Q: The target is a DNA transformation protein from an unclassified Bosea, possibly just one domain of it, with this sequence: MEVAALEDVFAPLGPVQIRRMFGGRGIYADGLMFALEIGGVIYLKTCEANRSAFRESGSEPFRYVSRGAERETSYWRLPDNALDDPDILAGWVTLARQAATTTATVRRRGSLARKLPR

The starting design is a 92-residue minibinder: QEEREKQNISLAEAVLIVKAAKYLLENGGSFDEVFSLLLIVLRYLMPDQLDDAKEMYSDMDESEQDAFLESMMDYFMEELKKKAAAKKALSQ

Co-folded model of the target and the binder:
């Protein structure tokens, strides 16, 4: 998906920053990543509190293979009808941004800083 | 400046480092150790992405880091294959 098309998806909801990732893109608002784009598919960040809403909509997590096993991420596919209706999209994005904020808060409370390799 | 911060590795060495990172991940290496190897390849391929990659990785939880490292290795192997093909075409 071109960056401009991706920006157009989110334009009605306010500004986003799109950052290159390996094999996809990260979509940020207010310095927090709340969505991924991989292979033309948008995935939204979820947390334990709101994940059931995604599951009940028929969404599925982004899955990858590591160490011989299929694994799931906390990012779930944007429900199919969201691209047809900006109000539906706004609702899902609100949940994703809440999940991003919740995850950032938990990391600050429980994280002991380890310096990254040089 | 440390030698590993310079772009002095070869294409073949970059391929070997990605394979070593994958082996290390599969055989009990820490995500930080795997990431540190992959930063060597990142500096070779796209040095302007180093600061962004470090920032993204440090902000991730463990499951996100796992997926990120796998994405890096897959992406790097594809980019290294492209460089190998381009180099061969120019030598003809």
């Amino acid at each position: 998906m071109e960056v401009a098309a991706l920006e157009d998806v989110f334009a009605p909801l306010g500004p986003v920053q799109i950052r290159r990732m390996f094999g996809g893109r990260g979509i940020y608002a207010d310095g927090l990543m709340f969505a991924l784009e991989i292979g033309g598919v948008i995935y939204l960040k979820t947390c334990e509190a709101n994940r059931s809403a995604f599951r009940e909509s028929g969404s599925e997590p982004f899955r990858y293979v590591s160490r011989g096993a299929e694994r799931e991420t906390s990012y779930w596919r944007l429900p199919d009808n969201a691209l047809d209706d900006p109000d539906i999209l706004a609702g899902w994005v609100t949940l994703a941004r809440q999940a991003a904020t919740t995850t950032a808060t938990v990391r600050r409370r429980g994280s002991l800083a380890r310096k990254l390799p040089r | 400046q440390e030698e590993r911060e310079k772009q002095n590795i070869s294409l073949a060495e970059a391929v070997l480092i990605v394979k070593a990172a994958k082996y290390l991940l599969e055989n009990g290496g820490s995500f930080d150790e795997v990431f540190s190897l992959l930063l060597i390849v990142l500096r070779y391929l796209m040095p302007d992405q180093l600061d962004d990659a470090k920032e993204m990785y440090s902000d991730m939880d463990e499951s996100e880091q796992d997926a990120f490292l796998e994405s890096m290795m897959d992406y790097f192997m594809e980019e290294l294959k492209k460089k190998a093909a381009a180099k061969k075409a120019l030598s003809q």

Where do they meet?

A: The binder's helices gather around the target's M21 and F22, a nonpolar patch where a strand runs into a loop. Binder helix 5 also lies against target Y64 and S66, while acidic binder residues pair with target R19, K45, R67, R71 and R107. All structures and binding outcomes here come from computation, with nothing measured. Each variant is compared with the template, the best design up to that point.

Q: What does E55W/F68S do to the binder?

A: The modelled interaction gets much weaker, and the variant has no reliable placement on the target. In the template, E55 forms a salt bridge with target R19, and F68 rests on target M21 and F22. Tryptophan cannot pair charges and serine offers little nonpolar surface, so either mutation could be responsible.

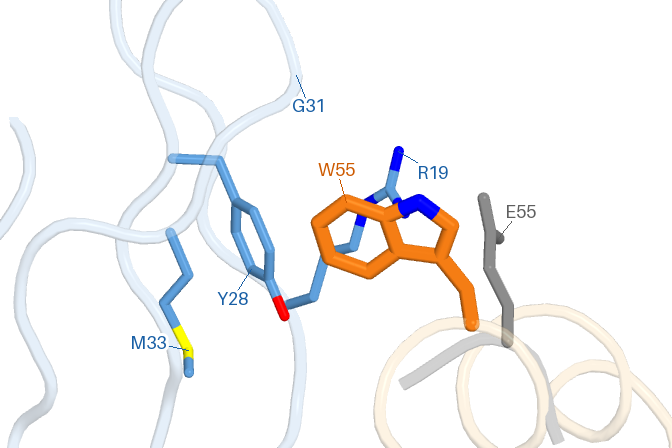
E55W near target R19, Y28, G31 and M33, with the old side chain gray, the new one orange and target residues blue. These views use one predicted model apiece and draw its polar contacts as dashes; a bond that most other predictions lack is treated as absent in the text.

Q: How about A53V/K54E/S63A/M72L?

A: It scores far below the template, with no trustworthy pose. Binder A53 and M72 originally lie against target F22, K54 meets target L116, and S63 grazes target Y64. Branched side chains might crowd F22, but four simultaneous mutations leave the cause open.

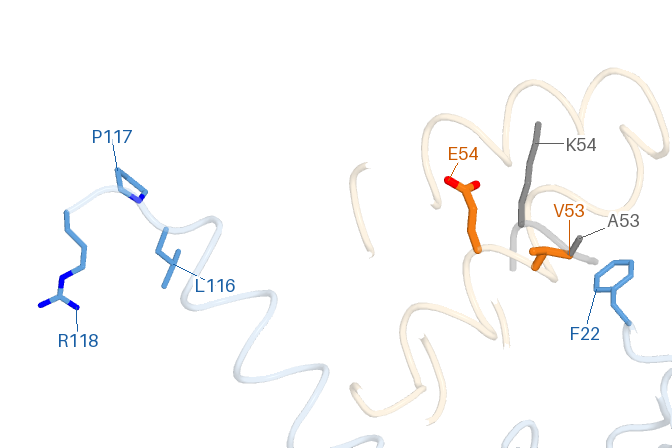
K54E and A53V with target F22, L116, P117 and R118.

Q: And L25F/S63K?

A: The predicted effect is strongly negative. F25, in helix 2, leans on target R67 as leucine did, and K63 only skims target Y64 and E72. Elsewhere, binder Q49 reaches target R20, but binder D59 loses its salt bridge to R107 and D66 its hydrogen bond to Y64. The larger side chains may shift the fit, though the local contacts explain little.

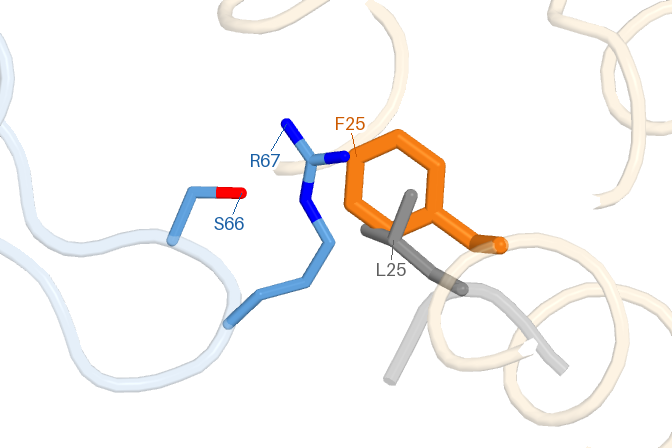
L25F beside target S66 and R67.

Q: What happens with M56V/Y75E?

A: The pair is predicted to be tolerated, scoring about level, and the template stays. V56, in helix 4, keeps methionine's contact with target M21 and adds R19. Binder E75 still lies against target F22, so a ring seems optional there. Binder M60 gains target M21 and M33, perhaps offsetting losses such as binder A53's contact with F22.

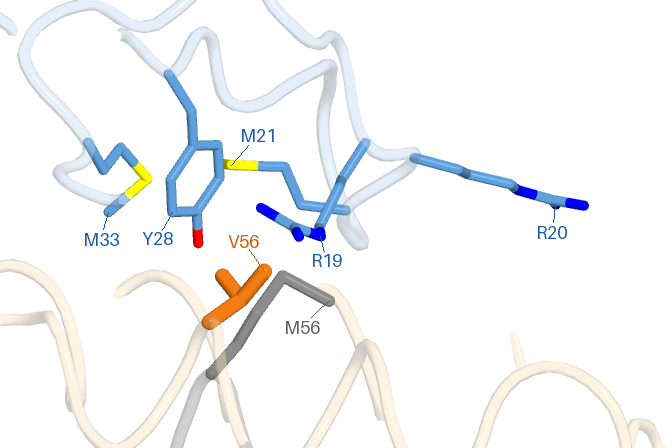
M56V among target R19, R20, M21, Y28 and M33.

Q: What about E2R/R4K/Y57V/A67E?

A: This set is predicted to be severely damaging, and its docking is uncertain. Binder positions 2 and 4, in helix 1, have no consistent target contact in the template, whereas Y57 touches target L116 and A67 sits against target Y64. Shrinking the tyrosine or pushing a long, charged glutamate toward Y64 are plausible causes.

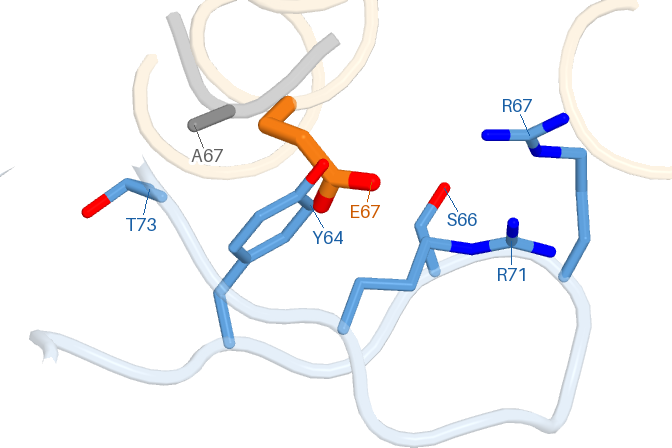
A67E laid onto the template's pose, with target Y64, S66, R67, R71 and T73.

Q: How does S63P/Y75F fare?

A: The modelled interaction gets stronger, and this becomes the template. Where serine only grazed target Y64, P63 makes a hydrogen bond to it through the binder's backbone. Neighbouring binder E64 gains hydrogen bonds to target S74, suggesting that rigid proline settles the start of helix 5. Binder F75 drops a hydroxyl and stays on target F22. Several contacts with target L116 and P117 disappear, and neither mutation can take sole credit.

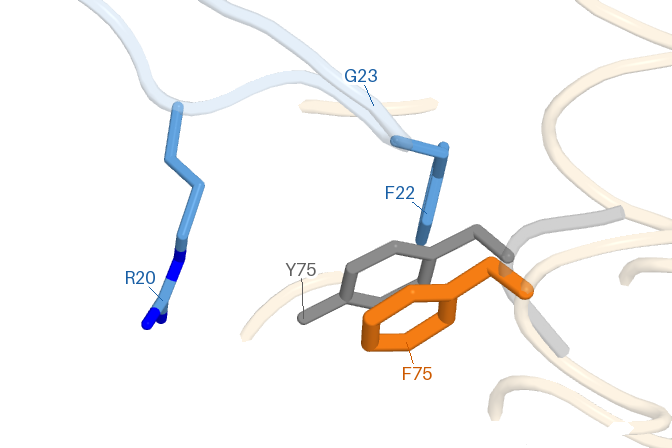
Y75F near target R20, F22 and G23.

Q: What does S30P/L42T/D59Q/E64D do?

A: It scores above the template and replaces it. D59 by now scarcely reaches target R107, whereas Q59 hydrogen bonds to the backbone of target G31 and M33 and rests on L32. An amide suits such a spot because it can both donate and accept hydrogen bonds. The shorter D64 keeps the bonds to target S74 and adds a salt bridge with K45.

T42, in helix 3, retains leucine's contact with target F22, and loop position 30 stays off the interface. Binder D48, Q49 and D52 also engage target R20 and R19, while binder E55 loses its bridge to R19. The gain belongs to the whole set.

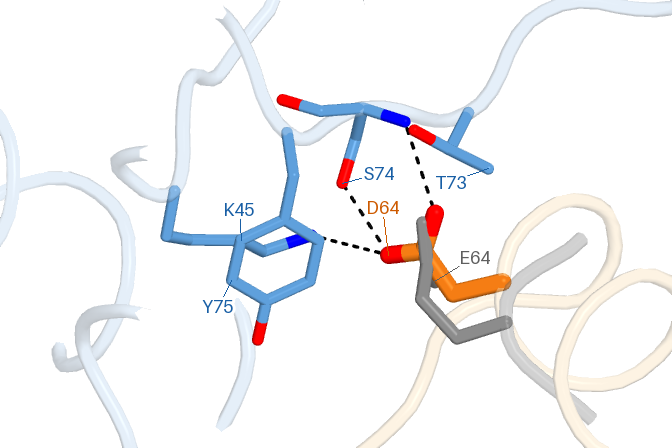
E64D with target K45, T73, S74 and Y75.

Q: And D66L/F76M?

A: The predicted effect is neutral, so neither is kept. Binder D66 hydrogen bonds to target Y64 and S66 and pairs with R67, while L66 simply rests against Y64 and S66. M76 has much less contact with target F22 than phenylalanine had. Nonpolar packing may compensate for the lost polar bonds at position 66.

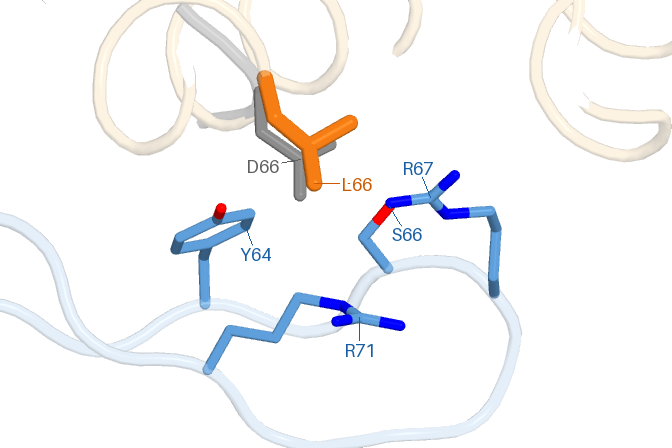
D66L facing target Y64, S66, R67 and R71.

Q: What about Q49N/S58D/D64N/D66V?

A: The modelled interaction gets far weaker, leaving no dependable pose. In the template, binder Q49 touches target R20, S58's backbone bonds to R107, D64 pairs with K45, and D66 with R67. The variant removes both those charges, and valine is a poor helix former. Since the variant carrying D66L holds level, losing the charge at 66 seems an insufficient explanation.

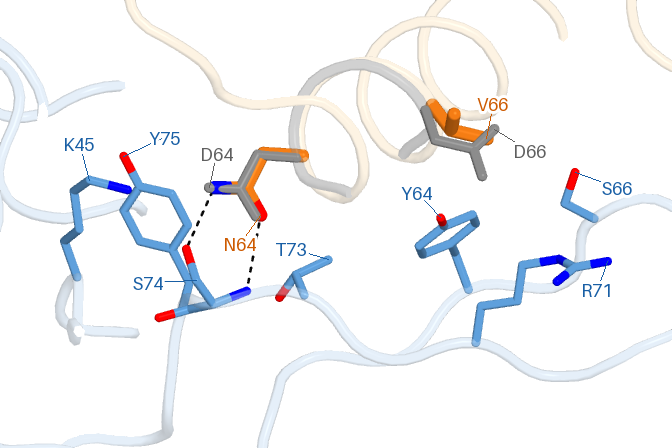
D64N and D66V with target K45, Y64, S66, S74 and Y75.

Q: How does Q59N/F68L compare?

A: It scores about even with the template, which is retained. The shorter N59 gives up the bonds to target G31 and M33 and only brushes T103, A104 and R107. L68 keeps target F22 but loses M21. Binder M56 trades target R19 for F22 and M33, which may make up the difference. Glutamine's hydrogen bonds therefore look dispensable in this setting.

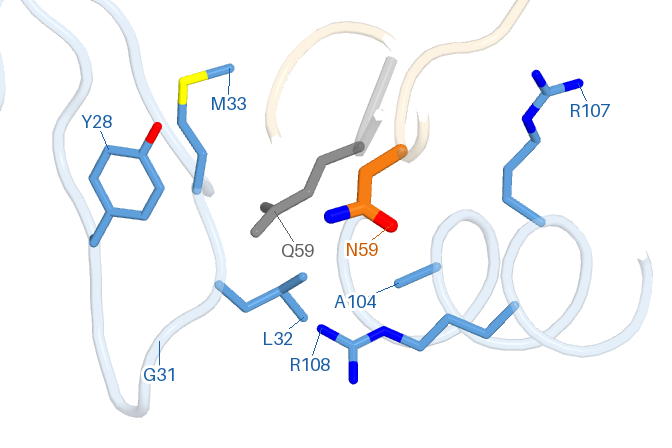
Q59N near target G31, L32, M33, A104 and R107.

Q: What follows from E26R/D64L?

A: The predicted effect is negative. Binder position 26 hardly meets target R67 with either side chain. L64 lies against target L36 and Y75 but forfeits aspartate's salt bridge to K45 and hydrogen bonds to S74. That loss is the likelier cause, as a lysine and a serine suit a polar partner, although repulsion between binder R26 and target R67 could contribute.

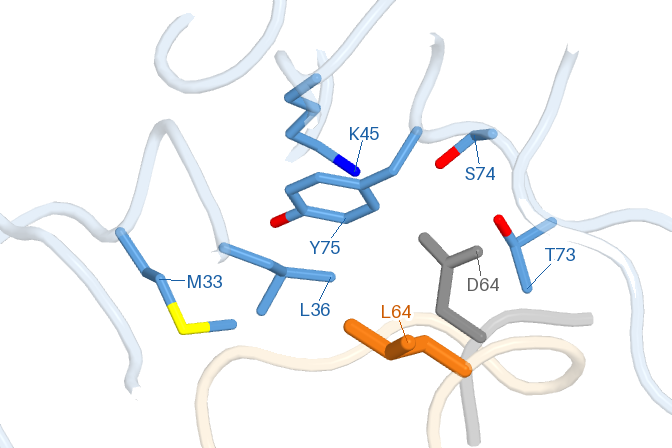
D64L among target L36, K45, S74 and Y75.

Q: And P63V/M72Y?

A: This variant is predicted to be damaging. V63 loses the backbone hydrogen bond to target Y64, and binder D66 loses its bond to target S66. Binder Y72 stays on target F22, as methionine did. The pattern fits proline positioning helix 5, but tyrosine's extra bulk may also matter.

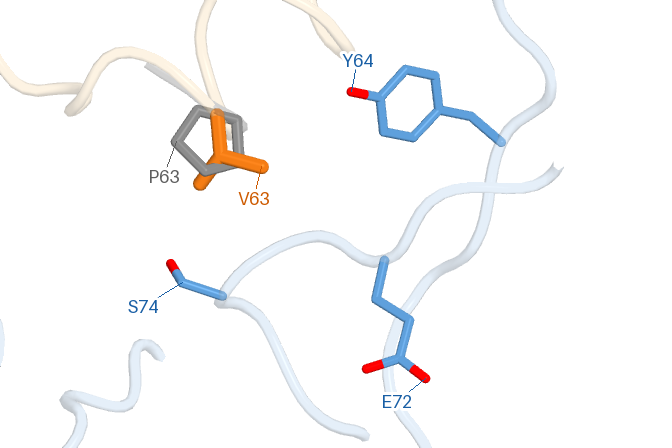
P63V beside target Y64, E72 and S74.

Q: What does E26Q/F68L do?

A: The modelled interaction is essentially unchanged, and so is the template. Q26 remains at the fringe of target R67, and L68 again holds target F22 without M21. Binder M56 gains target M33, while some helix 4 contacts with R19 and R20 go. With two level variants carrying it, leucine appears to supply enough nonpolar surface at 68.

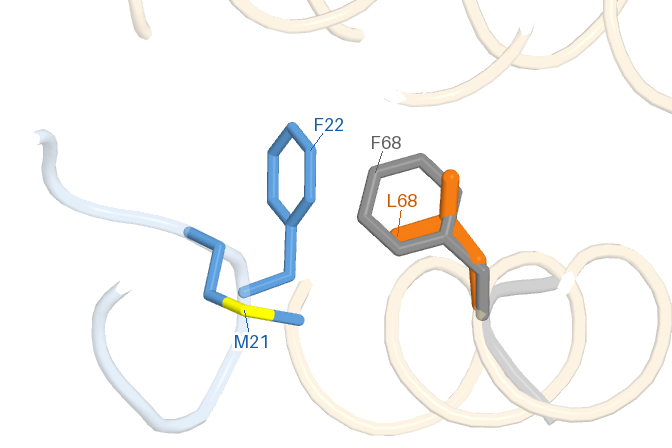
F68L against target M21 and F22.

Q: How about M60L/F75L?

A: It scores below the template. L60, in the loop before helix 5, still touches target M33 but lacks M60's backbone hydrogen bond to target R107. Binder L75 stays on target F22, and binder M56 loses target R19 and Y28. Because the earlier variant with glutamate at 75 is tolerated, a disturbed loop seems likelier than the missing ring, though neither mutation is tested alone.

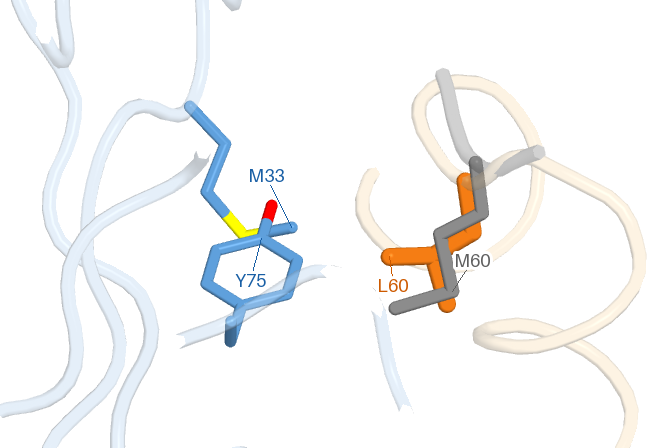
M60L near target M33 and Y75.

Q: What happens with E70V/S71R?

A: The pair is predicted to be advantageous and becomes the template. V70 gives up glutamate's hydrogen bond to target S66 but keeps the contact with Y64, whose ring suits a nonpolar neighbour. Binder R71 preserves serine's hydrogen bond to the backbone of target F22, and its long side chain also reaches I38. Binder F75 adds target G23, while M60 leaves M33. Broader coverage around the F22 loop may explain the gain, but either mutation could contribute.

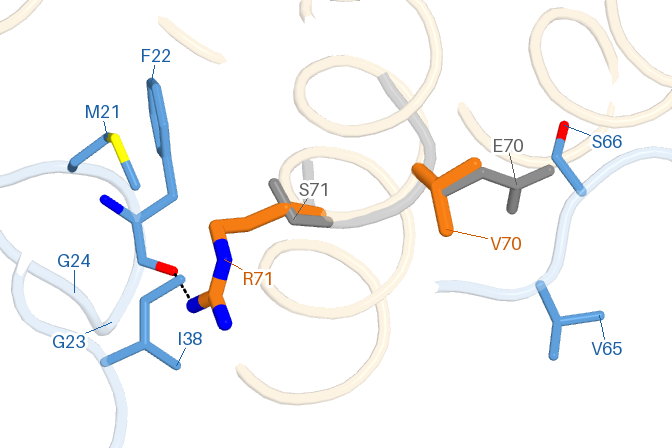
E70V and S71R with target F22, G23, I38 and S66.

Q: And D66E/R71H?

A: The predicted effect is negligible, and neither is adopted. E66 preserves aspartate's bonds to target Y64, S66 and R67. Binder H71 loses target I38 but hydrogen bonds to the backbone of both M21 and F22. Serine, arginine and histidine can all donate a hydrogen bond, which may be what this position chiefly offers.

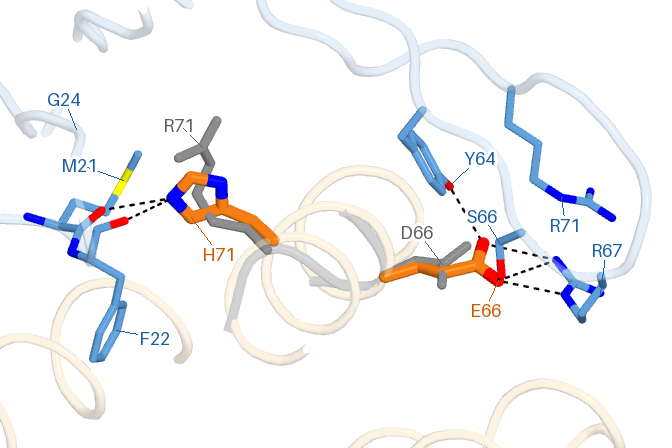
D66E and R71H with target M21, F22, Y64, S66 and R67.

Q: Which design comes out best overall?

A: The one carrying S30P/L42T/D59Q/S63P/E64D/E70V/S71R/Y75F. It scores far above the start, with a confidently predicted interface. Its sequence is: QEEREKQNISLAEAVLIVKAAKYLLENGGPFDEVFSLLLIVTRYLMPDQLDDAKEMYSQMDEPDQDAFLVRMMDFFMEELKKKAAAKKALSQ

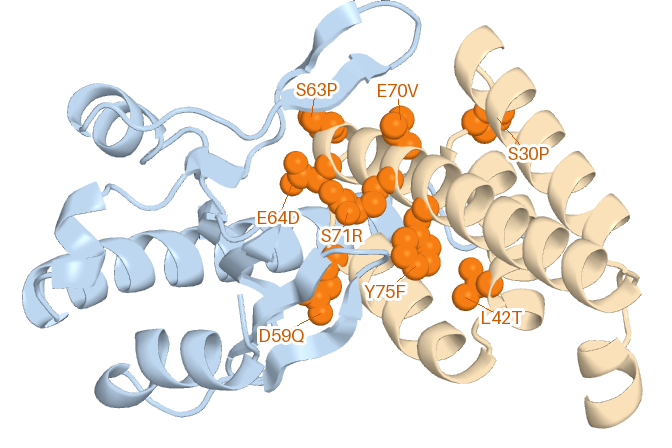
The final complex, with the target pale blue, the binder pale orange and side chains that differ from the start as orange spheres.

Q: What does this target want from a binder?

A: The predictions favor a largely nonpolar cradle for target M21 and F22, built from binder T42, M46, A53, M56, F68, M72, F75 and F76. There is some latitude at 56, 68, 75 and 76. A hydrogen bond donor at binder 71 suits the F22 backbone, and small nonpolar residues at 67 and 70 suit target Y64.

Around that core, they favor proline at binder 63, aspartate at 64 for target K45 and S74, and methionine at 60, whose backbone meets R107. Binder D48 and D52 complement target R20 and R19. Glutamine at 59 and aspartate at 66 make useful-looking bonds but appear replaceable.

The predictions argue against replacing P63 or M60, removing the charge at 64, putting serine at 68, or adding a long charged residue at 67. Each warning comes from variants with several mutations, so it remains an inference.